Side-chain replacements in an antibody Fv modelled against a Microviridae nonstructural protein

Target, a nonstructural protein from Microviridae sp. (possibly one domain of it): MRLEIFSVFDIALGAFGRPMFLNSVGQAMRSFSDEVNRKSDDNNMYRHPEDFALFHCGTWVDDDGSFEVFDRPQRLTNAVDVLVKEN

Starting Fv: VH: EVQLVESGGGLVQPGGSLRLSCATSGYTFSNSSIHWMRQAPGKGLEWVAGIIVKSGKTSHNQRFMDRFTISVDKSTSTAYMQMNSLRAEDTAVYYCARDNIILEIEGPVRFDVWGQGTLVTVSS VL: DIQMTQSPSSLSASVGDRVTITCRASQDIQKNLNWYQQKPGKAPKLLIYYTEILQSGVPSRFSGSGSGTDYTLTISSLQPEDFATYYCQQGYNAPLTFGQGTKVEIK

In silico complex, binder last:
């Protein structure tokens, strides 16, 4: 089994968040889009989407417990690009 | 809506110069890199140069490195490409395009918005 | 420099056909492979980035796959508006490079 590793970068903190282990890039994109569009006062990605971007960091492989990491995190999308705009 | 509009193309004699402009609107200019591609008539796409708007860092296709210079003017949200010592083989449609980035460091590049292109013809 | 080799250089197909275009990089590009569509007289349009992610507004009949050096664009059921030239592009390292293009024509 292989899990893909993702993290959200927060420019206000200057840091990547805790890694998320998901089954696919598609799952990560849907989960990120859903969270960005969750309208709540405690959701900084909804309130400040200009500060966040989703990255793909590598793969975890259960056969040997190894991490296959990229040379650097690979940007998938910015939060502003998945935010649903109201008319 | 995000828009890029090229201008400054035209007919020029060999050895001449042109400055191409890429006017941008509809987004935060500093959150991008701007790139120039070219396409000779009936040919494929070729990357010429790029610039990270926030840092001013440039990258160039070494085939053109001493003839083409890329720059930005943040106050007008415009990128430029100065083309010098033009040759007949530089005849092409020139496109500007952006990658929408929030990090200042260099990363993987894709071109999500393109201008419509400006034609440069170099002939006697 | 990373060379990108597309195959085929052209193809003829009918509306409703499944179309497959391949792109090979001269070295590992870590899934940083983008696909563009270009119609005559128009700028290229981004279809797919990072191997498999559809750009906003792109129909789901387009899909991408691959890893390492070998990448594929698939159109599951060709539509009249899909007759165009398609380019792959690696975004991994400068100089950024494109494949030579694949022209998809009506049969």
């Amino acid at each position: 089994m292989r899990l893909e590793i993702f993290s959200v970068f927060d420019i206000a903190l200057g840091a990547f968040g805790r890694p998320m282990f998901l089954n696919s890039v598609g799952q990560a994109m849907r989960s990120f889009s859903d969270e960005v569009n969750r309208k709540s006062d405690d959701n900084n990605m909804y309130r400040h989407p200009e500060d966040f971007a989703l990255f793909h960091c590598g793969t975890w492989v259960d056969d040997d417990g190894s991490f296959e990491v990229f040379d650097r995190p690979q940007r998938l999308t910015n939060a502003v690009d998945v935010l649903v705009k109201e008319n | 809506e995000v828009q890029l509009v090229e201008s400054g193309g035209g007919l020029v004699q060999p050895g001449g110069s042109l400055r191409l402009s890429c006017a941008t609107s509809g987004y935060t200019f500093s959150n991008s890199s701007i790139h120039w591609m070219r396409q000779a008539p009936g040919k494929g796409l070729e990357w010429v140069a790029g610039i990270i708007v926030k840092s001013g860092k440039t990258s160039h296709n070494q085939r053109f490195m001493d003839r083409f210079t890329i720059s930005v003017d943040k106050s007008t949200s415009t990128a430029y490409m100065q083309m010098n010592s033009l040759r007949a083989e530089d005849t092409a449609v020139y496109y500007c395009a952006r990658d929408n980035i929030i990090l200042e460091i260099e990363g993987p590049v894709r071109f999500d918005v393109w201008g419509q292109g400006t034609l440069v013809t170099v002939s006697s | 420099d990373i060379q990108m080799t597309q195959s085929p250089s052209s193809l003829s197909a009918s509306v409703g056909d499944r179309v497959t275009i391949t792109c090979r990089a001269s070295q590992d590009i870590q899934k940083n492979l983008n696909w563009y569509q270009q119609k005559p007289g128009k700028a290229p349009k981004l279809l797919i980035y990072y191997t498999e992610i559809l750009q906003s507004g792109v129909p789901s009949r387009f899909s991408g796959s691959g890893s390492g050096t070998d990448y594929t664009l698939t159109i599951s059921s060709l539509q009249p508006e899909d007759f165009a030239t398609y380019y792959c592009q690696q975004g991994y390292n400068a100089p950024l490079t494109f494949g030579q293009g694949t022209k998809v024509e009506i049969k």

The site centres on the target strand running from P73 to N78 and the loop before it, F70 to R72. Neighbouring strands contribute F9, F52, A53, F55 and H56, and a helix adds V25 and M29. The Fv meets this surface with CDR-H3, all three light-chain CDRs and one VL framework residue. Binder residues are prefixed VH or VL, unprefixed residues belong to the target, and numbering is sequential along each chain.

All structures and binding effects described here are computed, not measured. Each variant is built on, and compared with, the best design so far, called the parent.

1. VH S30D replaces a CDR-H1 serine that has no steady contact with the target. Predicted binding is about the same, and the parent is retained. The aspartate also finds no partner, probably because it lies too far away, although VH I102 picks up a contact with I11.

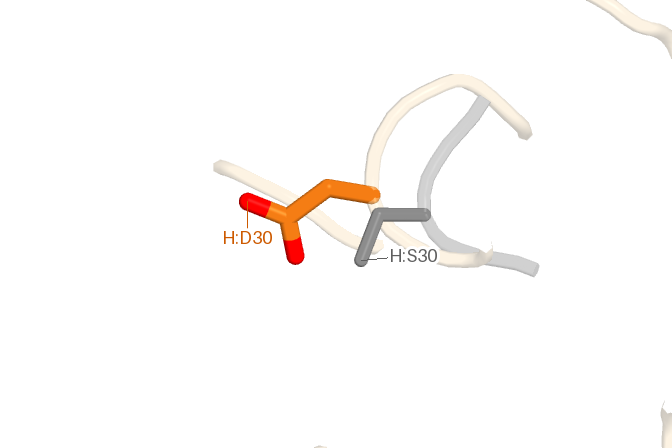
VH S30D, with no target residue near enough to draw; in all close-ups the old side chain is gray, the new one orange and target residues blue. These views use one predicted model apiece and draw its polar contacts as dashes; the discussion ignores those that don't recur across predictions.

2. VH I102M and VL N32Y are made together. The CDR-H3 isoleucine packs against F52 and A53, and the CDR-L1 asparagine hydrogen-bonds to Q74. The pair is predicted to be severely damaging and is dropped. The variant cannot be placed reliably on the target, so its contacts are unknown. Either a flexible methionine or a bulky tyrosine could disturb the fit, and their effects cannot be separated.

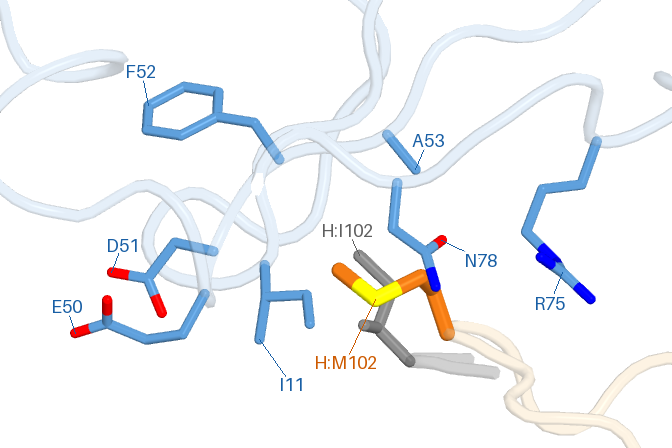
VH I102M near I11, F52, A53, R75 and N78.

3. VL Y49R replaces a framework tyrosine that hydrogen-bonds to the L76 backbone. The modelled interaction gets stronger, and this variant becomes the parent. Arginine keeps that bond and adds one to T77, while VL E52 gains packing on V25 and VH P108 on R75. A long side chain with several donor groups seems well suited to bridging consecutive residues of the strand.

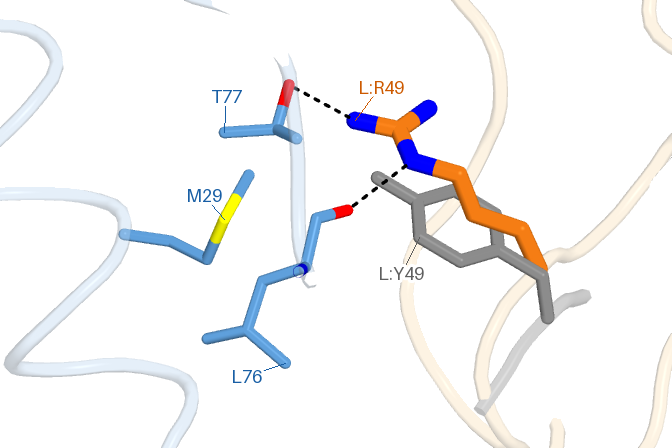
VL Y49R near M29, L76 and T77.

4. VL N32I changes the asparagine that hydrogen-bonds to Q74. The variant is predicted to bind much more weakly and is discarded. Isoleucine rests against Q74 but cannot bond to its amide. VL Y92 and VL N93 also lose contacts with R72, as does VH P108 with R75, suggesting that the asparagine helps seat the surrounding loops.

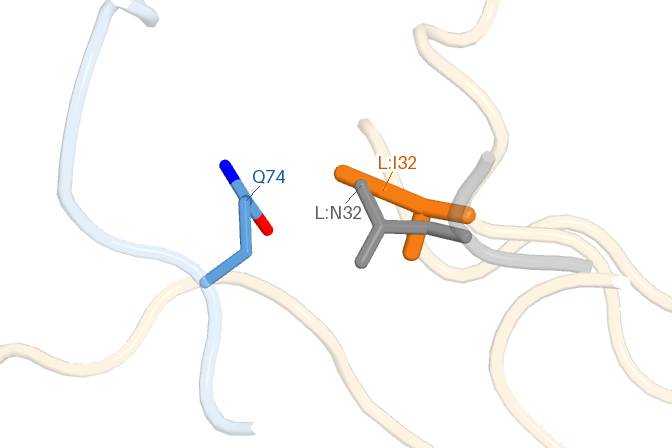
VL N32I beside Q74.

5. VH N100G is combined with VL Y50S. The CDR-H3 asparagine makes backbone hydrogen bonds to R75 and N78; the CDR-L2 tyrosine bonds to H56 and packs against H56, Q74 and L76. Predicted binding is far weaker, so the parent stands. No dependable binding arrangement emerges. Glycine may loosen CDR-H3 and serine removes a broad packing surface, but this variant cannot apportion the loss.

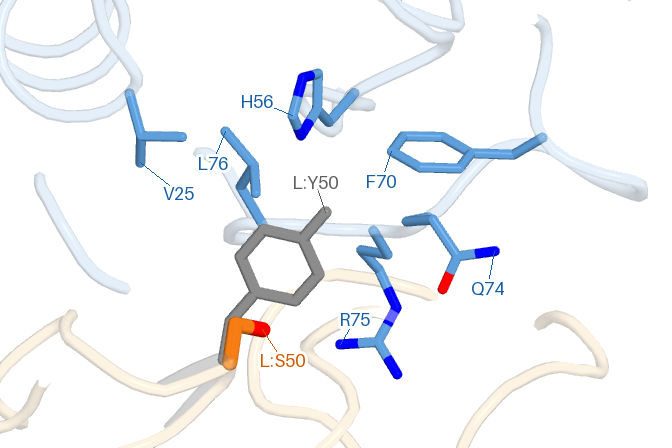
VL Y50S laid onto the parent's pose, near V25, H56, F70, Q74, R75 and L76.

6. VH P108S replaces a CDR-H3 proline that packs against Q74 and R75 and bonds to R75 through its backbone. The replacement is predicted to be advantageous and is carried forward. Serine preserves both contacts with R75 and adds a side-chain hydrogen bond to its backbone, while VH I105 gains packing on R72. The small polar group, perhaps with some added loop freedom, appears to outweigh the lost packing on Q74.

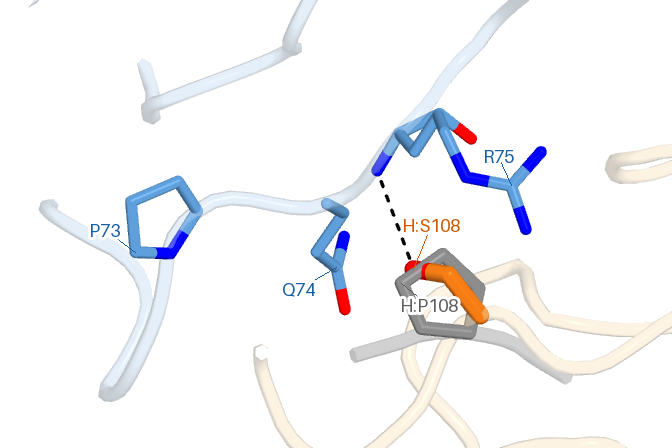
VH P108S near P73, Q74 and R75.

7. VH R110Y accompanies VL N32G. The CDR-H3 arginine packs on R75 and bonds to its backbone despite their like charges, and the asparagine bonds to Q74. Together they are predicted to be harmful, and neither is kept. Tyrosine packs on and bonds to R75, whereas glycine makes no steady contact. VL Q30 gains a bond to the D71 backbone and VL Y92 packs on Q74. Losing the asparagine's bond is a plausible cause, as in variant 4, though the tyrosine's own effect is unresolved.

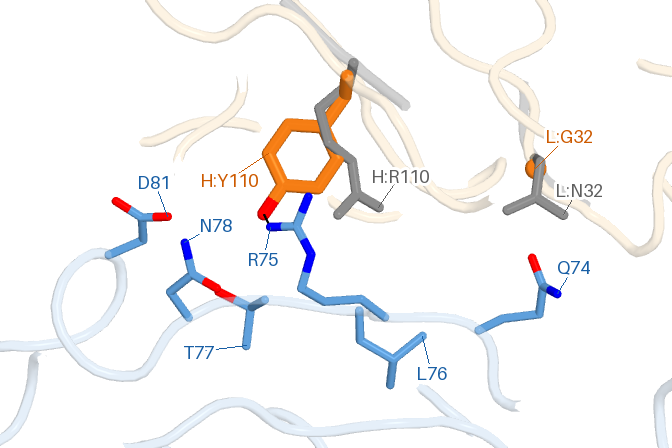
VH R110Y and VL N32G near Q74, R75, L76, T77, N78 and D81.

8. VL Y50E replaces the tyrosine that, in this parent, bonds to H56 and Q74 and packs against both and L76. The modelled interaction gets much weaker, and the parent is unchanged. The position of the Fv on the target becomes uncertain. Glutamate lacks the ring's flat surface and would probably be costly to bury beside L76.

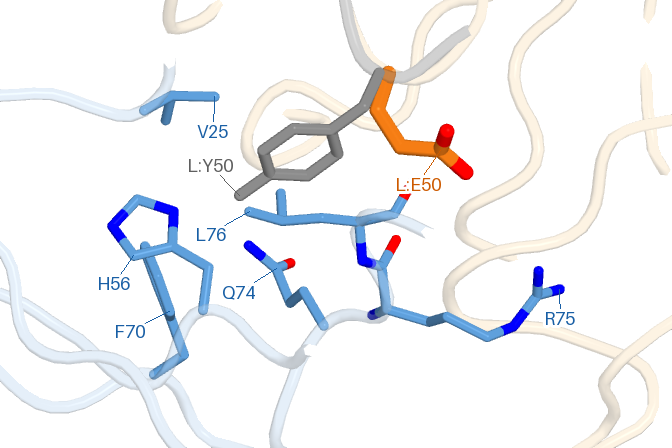
VL Y50E laid onto the parent's pose, near V25, H56, F70, Q74, R75 and L76.

9. VH L103V is paired with VL Q30L. The CDR-H3 leucine packs against F9, F16 and F55; the CDR-L1 glutamine packs on F70 and makes a backbone bond to Q74. This variant is predicted to bind more tightly and becomes the parent. Valine retains F9 and F55, VH I105 now reaches F16 and F55, and VL L30 packs on F70 and Q74. The shorter valine may make room for VH I105, and leucine may suit F70 better, but the gain belongs to the pair.

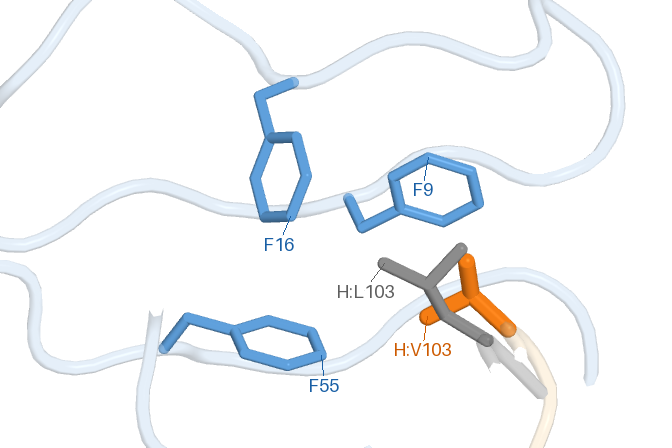
VH L103V near F9, F16 and F55.

10. VH V103T and VH S108N alter the valine lying on F9 and F55 and the serine that packs on and bonds to R75. Predicted binding is weaker, and both are set aside. Threonine keeps the valine's partners, and asparagine keeps the serine's while also touching Q74; VH E106 loses its packing on R72. A hydroxyl among phenylalanines or extra bulk beside the strand could be responsible.

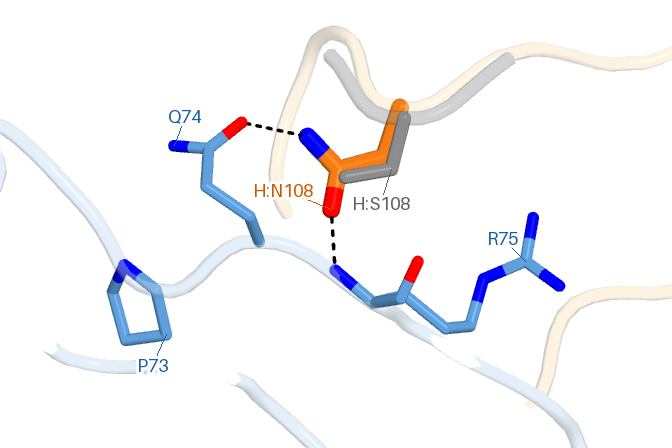
VH S108N near P73, Q74 and R75.

11. VL L30Y replaces the leucine packed against F70 and Q74. It is predicted to be tolerated, without benefit, so leucine stays. Tyrosine touches only F70, and VL Y92 loses its bond to D71. Covering F70 may be enough here, whether with an aliphatic or an aromatic group.

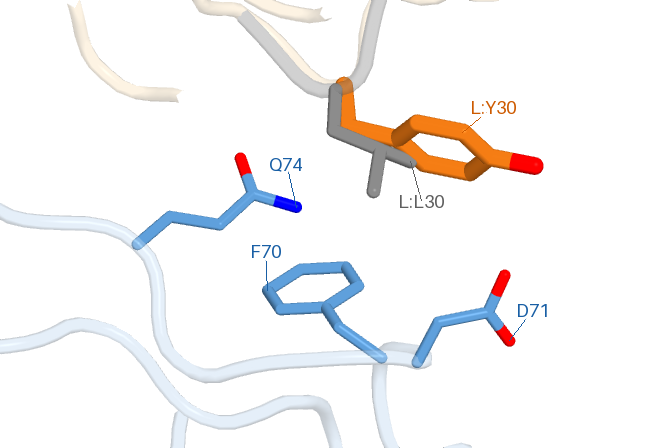
VL L30Y near F70, D71 and Q74.

12. VH I101F replaces a CDR-H3 isoleucine that only grazes R75. The replacement is predicted to be damaging and is not adopted. The ring does pack on R75, but VH I102 loses F9, VH I105 loses F55, and VL R49 loses its bond to the L76 backbone. The added bulk probably shifts the loop, trading established contacts for the new one.

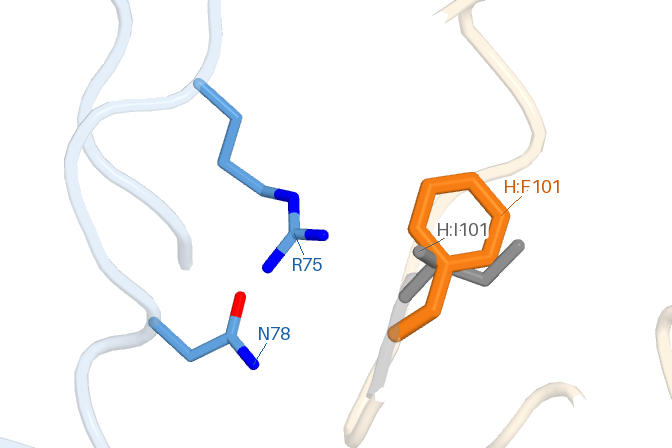
VH I101F near R75 and N78.

13. VL A94P changes a CDR-L3 alanine with no lasting target contact. Proline is predicted to be harmless but no improvement, and the parent is retained. It too stays clear of the target, and the loop apparently accommodates its rigid backbone.

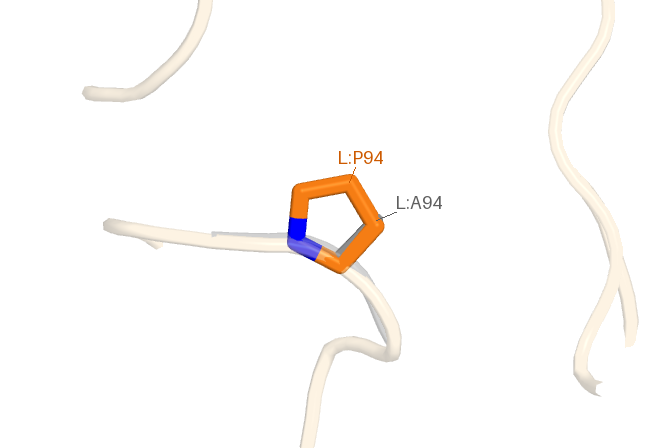
VL A94P, with no target residue near enough to draw.

14. VH D99N replaces the CDR-H3 aspartate that forms a salt bridge with R75. Predicted binding is much weaker, so aspartate stays. Asparagine still hydrogen-bonds to R75, and VH N100 gains a backbone bond to it. Because the two side chains are nearly the same shape, the loss points to charge, which may matter especially with VH R110 also close to R75.

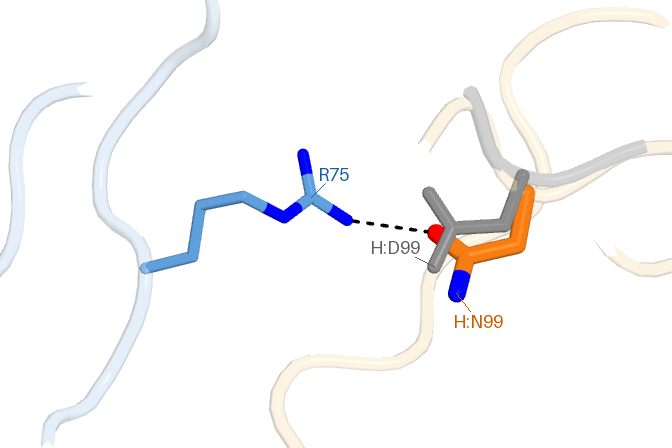
VH D99N beside R75.

15. VL Y92F removes the hydroxyl from a CDR-L3 tyrosine that bonds to D71, packs on R72 and Q74, and makes a backbone bond to R72. The modelled interaction is essentially unchanged, and tyrosine is kept. Phenylalanine preserves everything except the bond to D71, which therefore appears to contribute little.

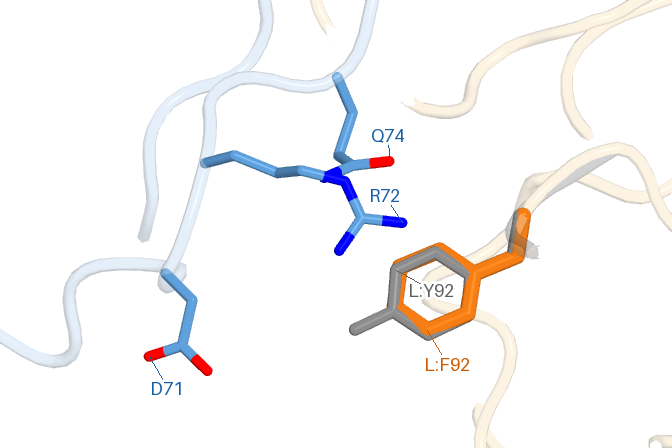
VL Y92F near D71, R72 and Q74.

16. VL Y50Q replaces the tyrosine that now packs against V25, H56, Q74 and L76 and bonds to H56. The variant is predicted to bind more weakly and is not retained. Glutamine only brushes Q74, R75 and L76. VL L30 loses F70 and Q74 and VL E52 loses V25, although VH E106 gains a salt bridge with R72. Since both neutral and acidic replacements fare worse, the missing ring is the likely common cause.

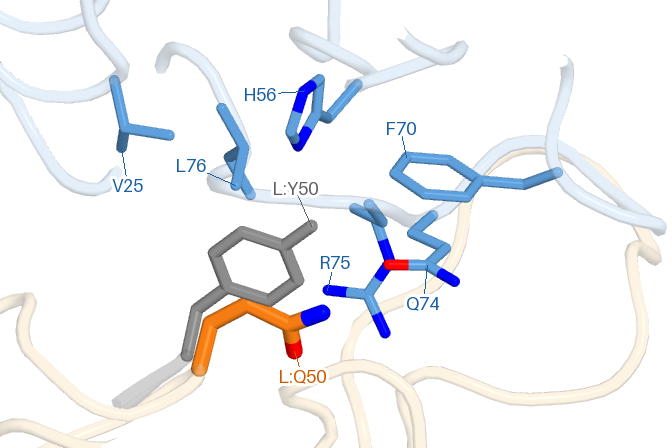
VL Y50Q near V25, H56, F70, Q74, R75 and L76.

The best design overall is variant 9, which carries VH L103V, VH P108S, VL Q30L and VL Y49R. It is predicted to bind much more tightly than the starting Fv, in a well-defined pose.

Final Fv: VH: EVQLVESGGGLVQPGGSLRLSCATSGYTFSNSSIHWMRQAPGKGLEWVAGIIVKSGKTSHNQRFMDRFTISVDKSTSTAYMQMNSLRAEDTAVYYCARDNIIVEIEGSVRFDVWGQGTLVTVSS VL: DIQMTQSPSSLSASVGDRVTITCRASQDILKNLNWYQQKPGKAPKLLIRYTEILQSGVPSRFSGSGSGTDYTLTISSLQPEDFATYYCQQGYNAPLTFGQGTKVEIK

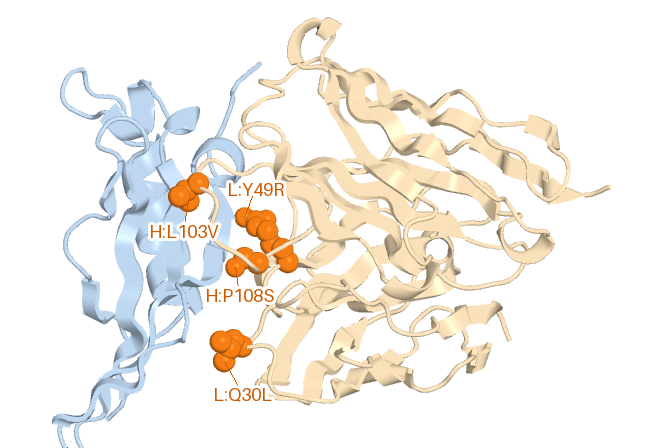
The whole final complex, with the target pale blue, the binder pale orange and side chains that differ from the start shown as orange spheres.

The predictions favor a binder that meets the strand around R75 with well-placed polar groups: a negative charge at VH 99 for R75, asparagine at VL 32 for Q74, serine at VH 108 for the R75 backbone, and arginine at VL 49 for L76 and T77. On the flanks they favor nonpolar packing, above all from tyrosine at VL 50 across V25, H56, Q74 and L76. Aliphatic side chains at VH 102, 103 and 105 cover the patch formed by F9, F16, F52 and F55, though none is tested alone. Leucine or tyrosine serves at VL 30 against F70, and tyrosine or phenylalanine at VL 92 against R72 and Q74.

The predictions argue against neutralizing VH D99, giving up the hydrogen bond from VL N32, exchanging the VL Y50 ring for a smaller polar group, or crowding VH 101 with a ring. The replacements tried at VH 30 and VL 94, away from the target, bring no predicted gain.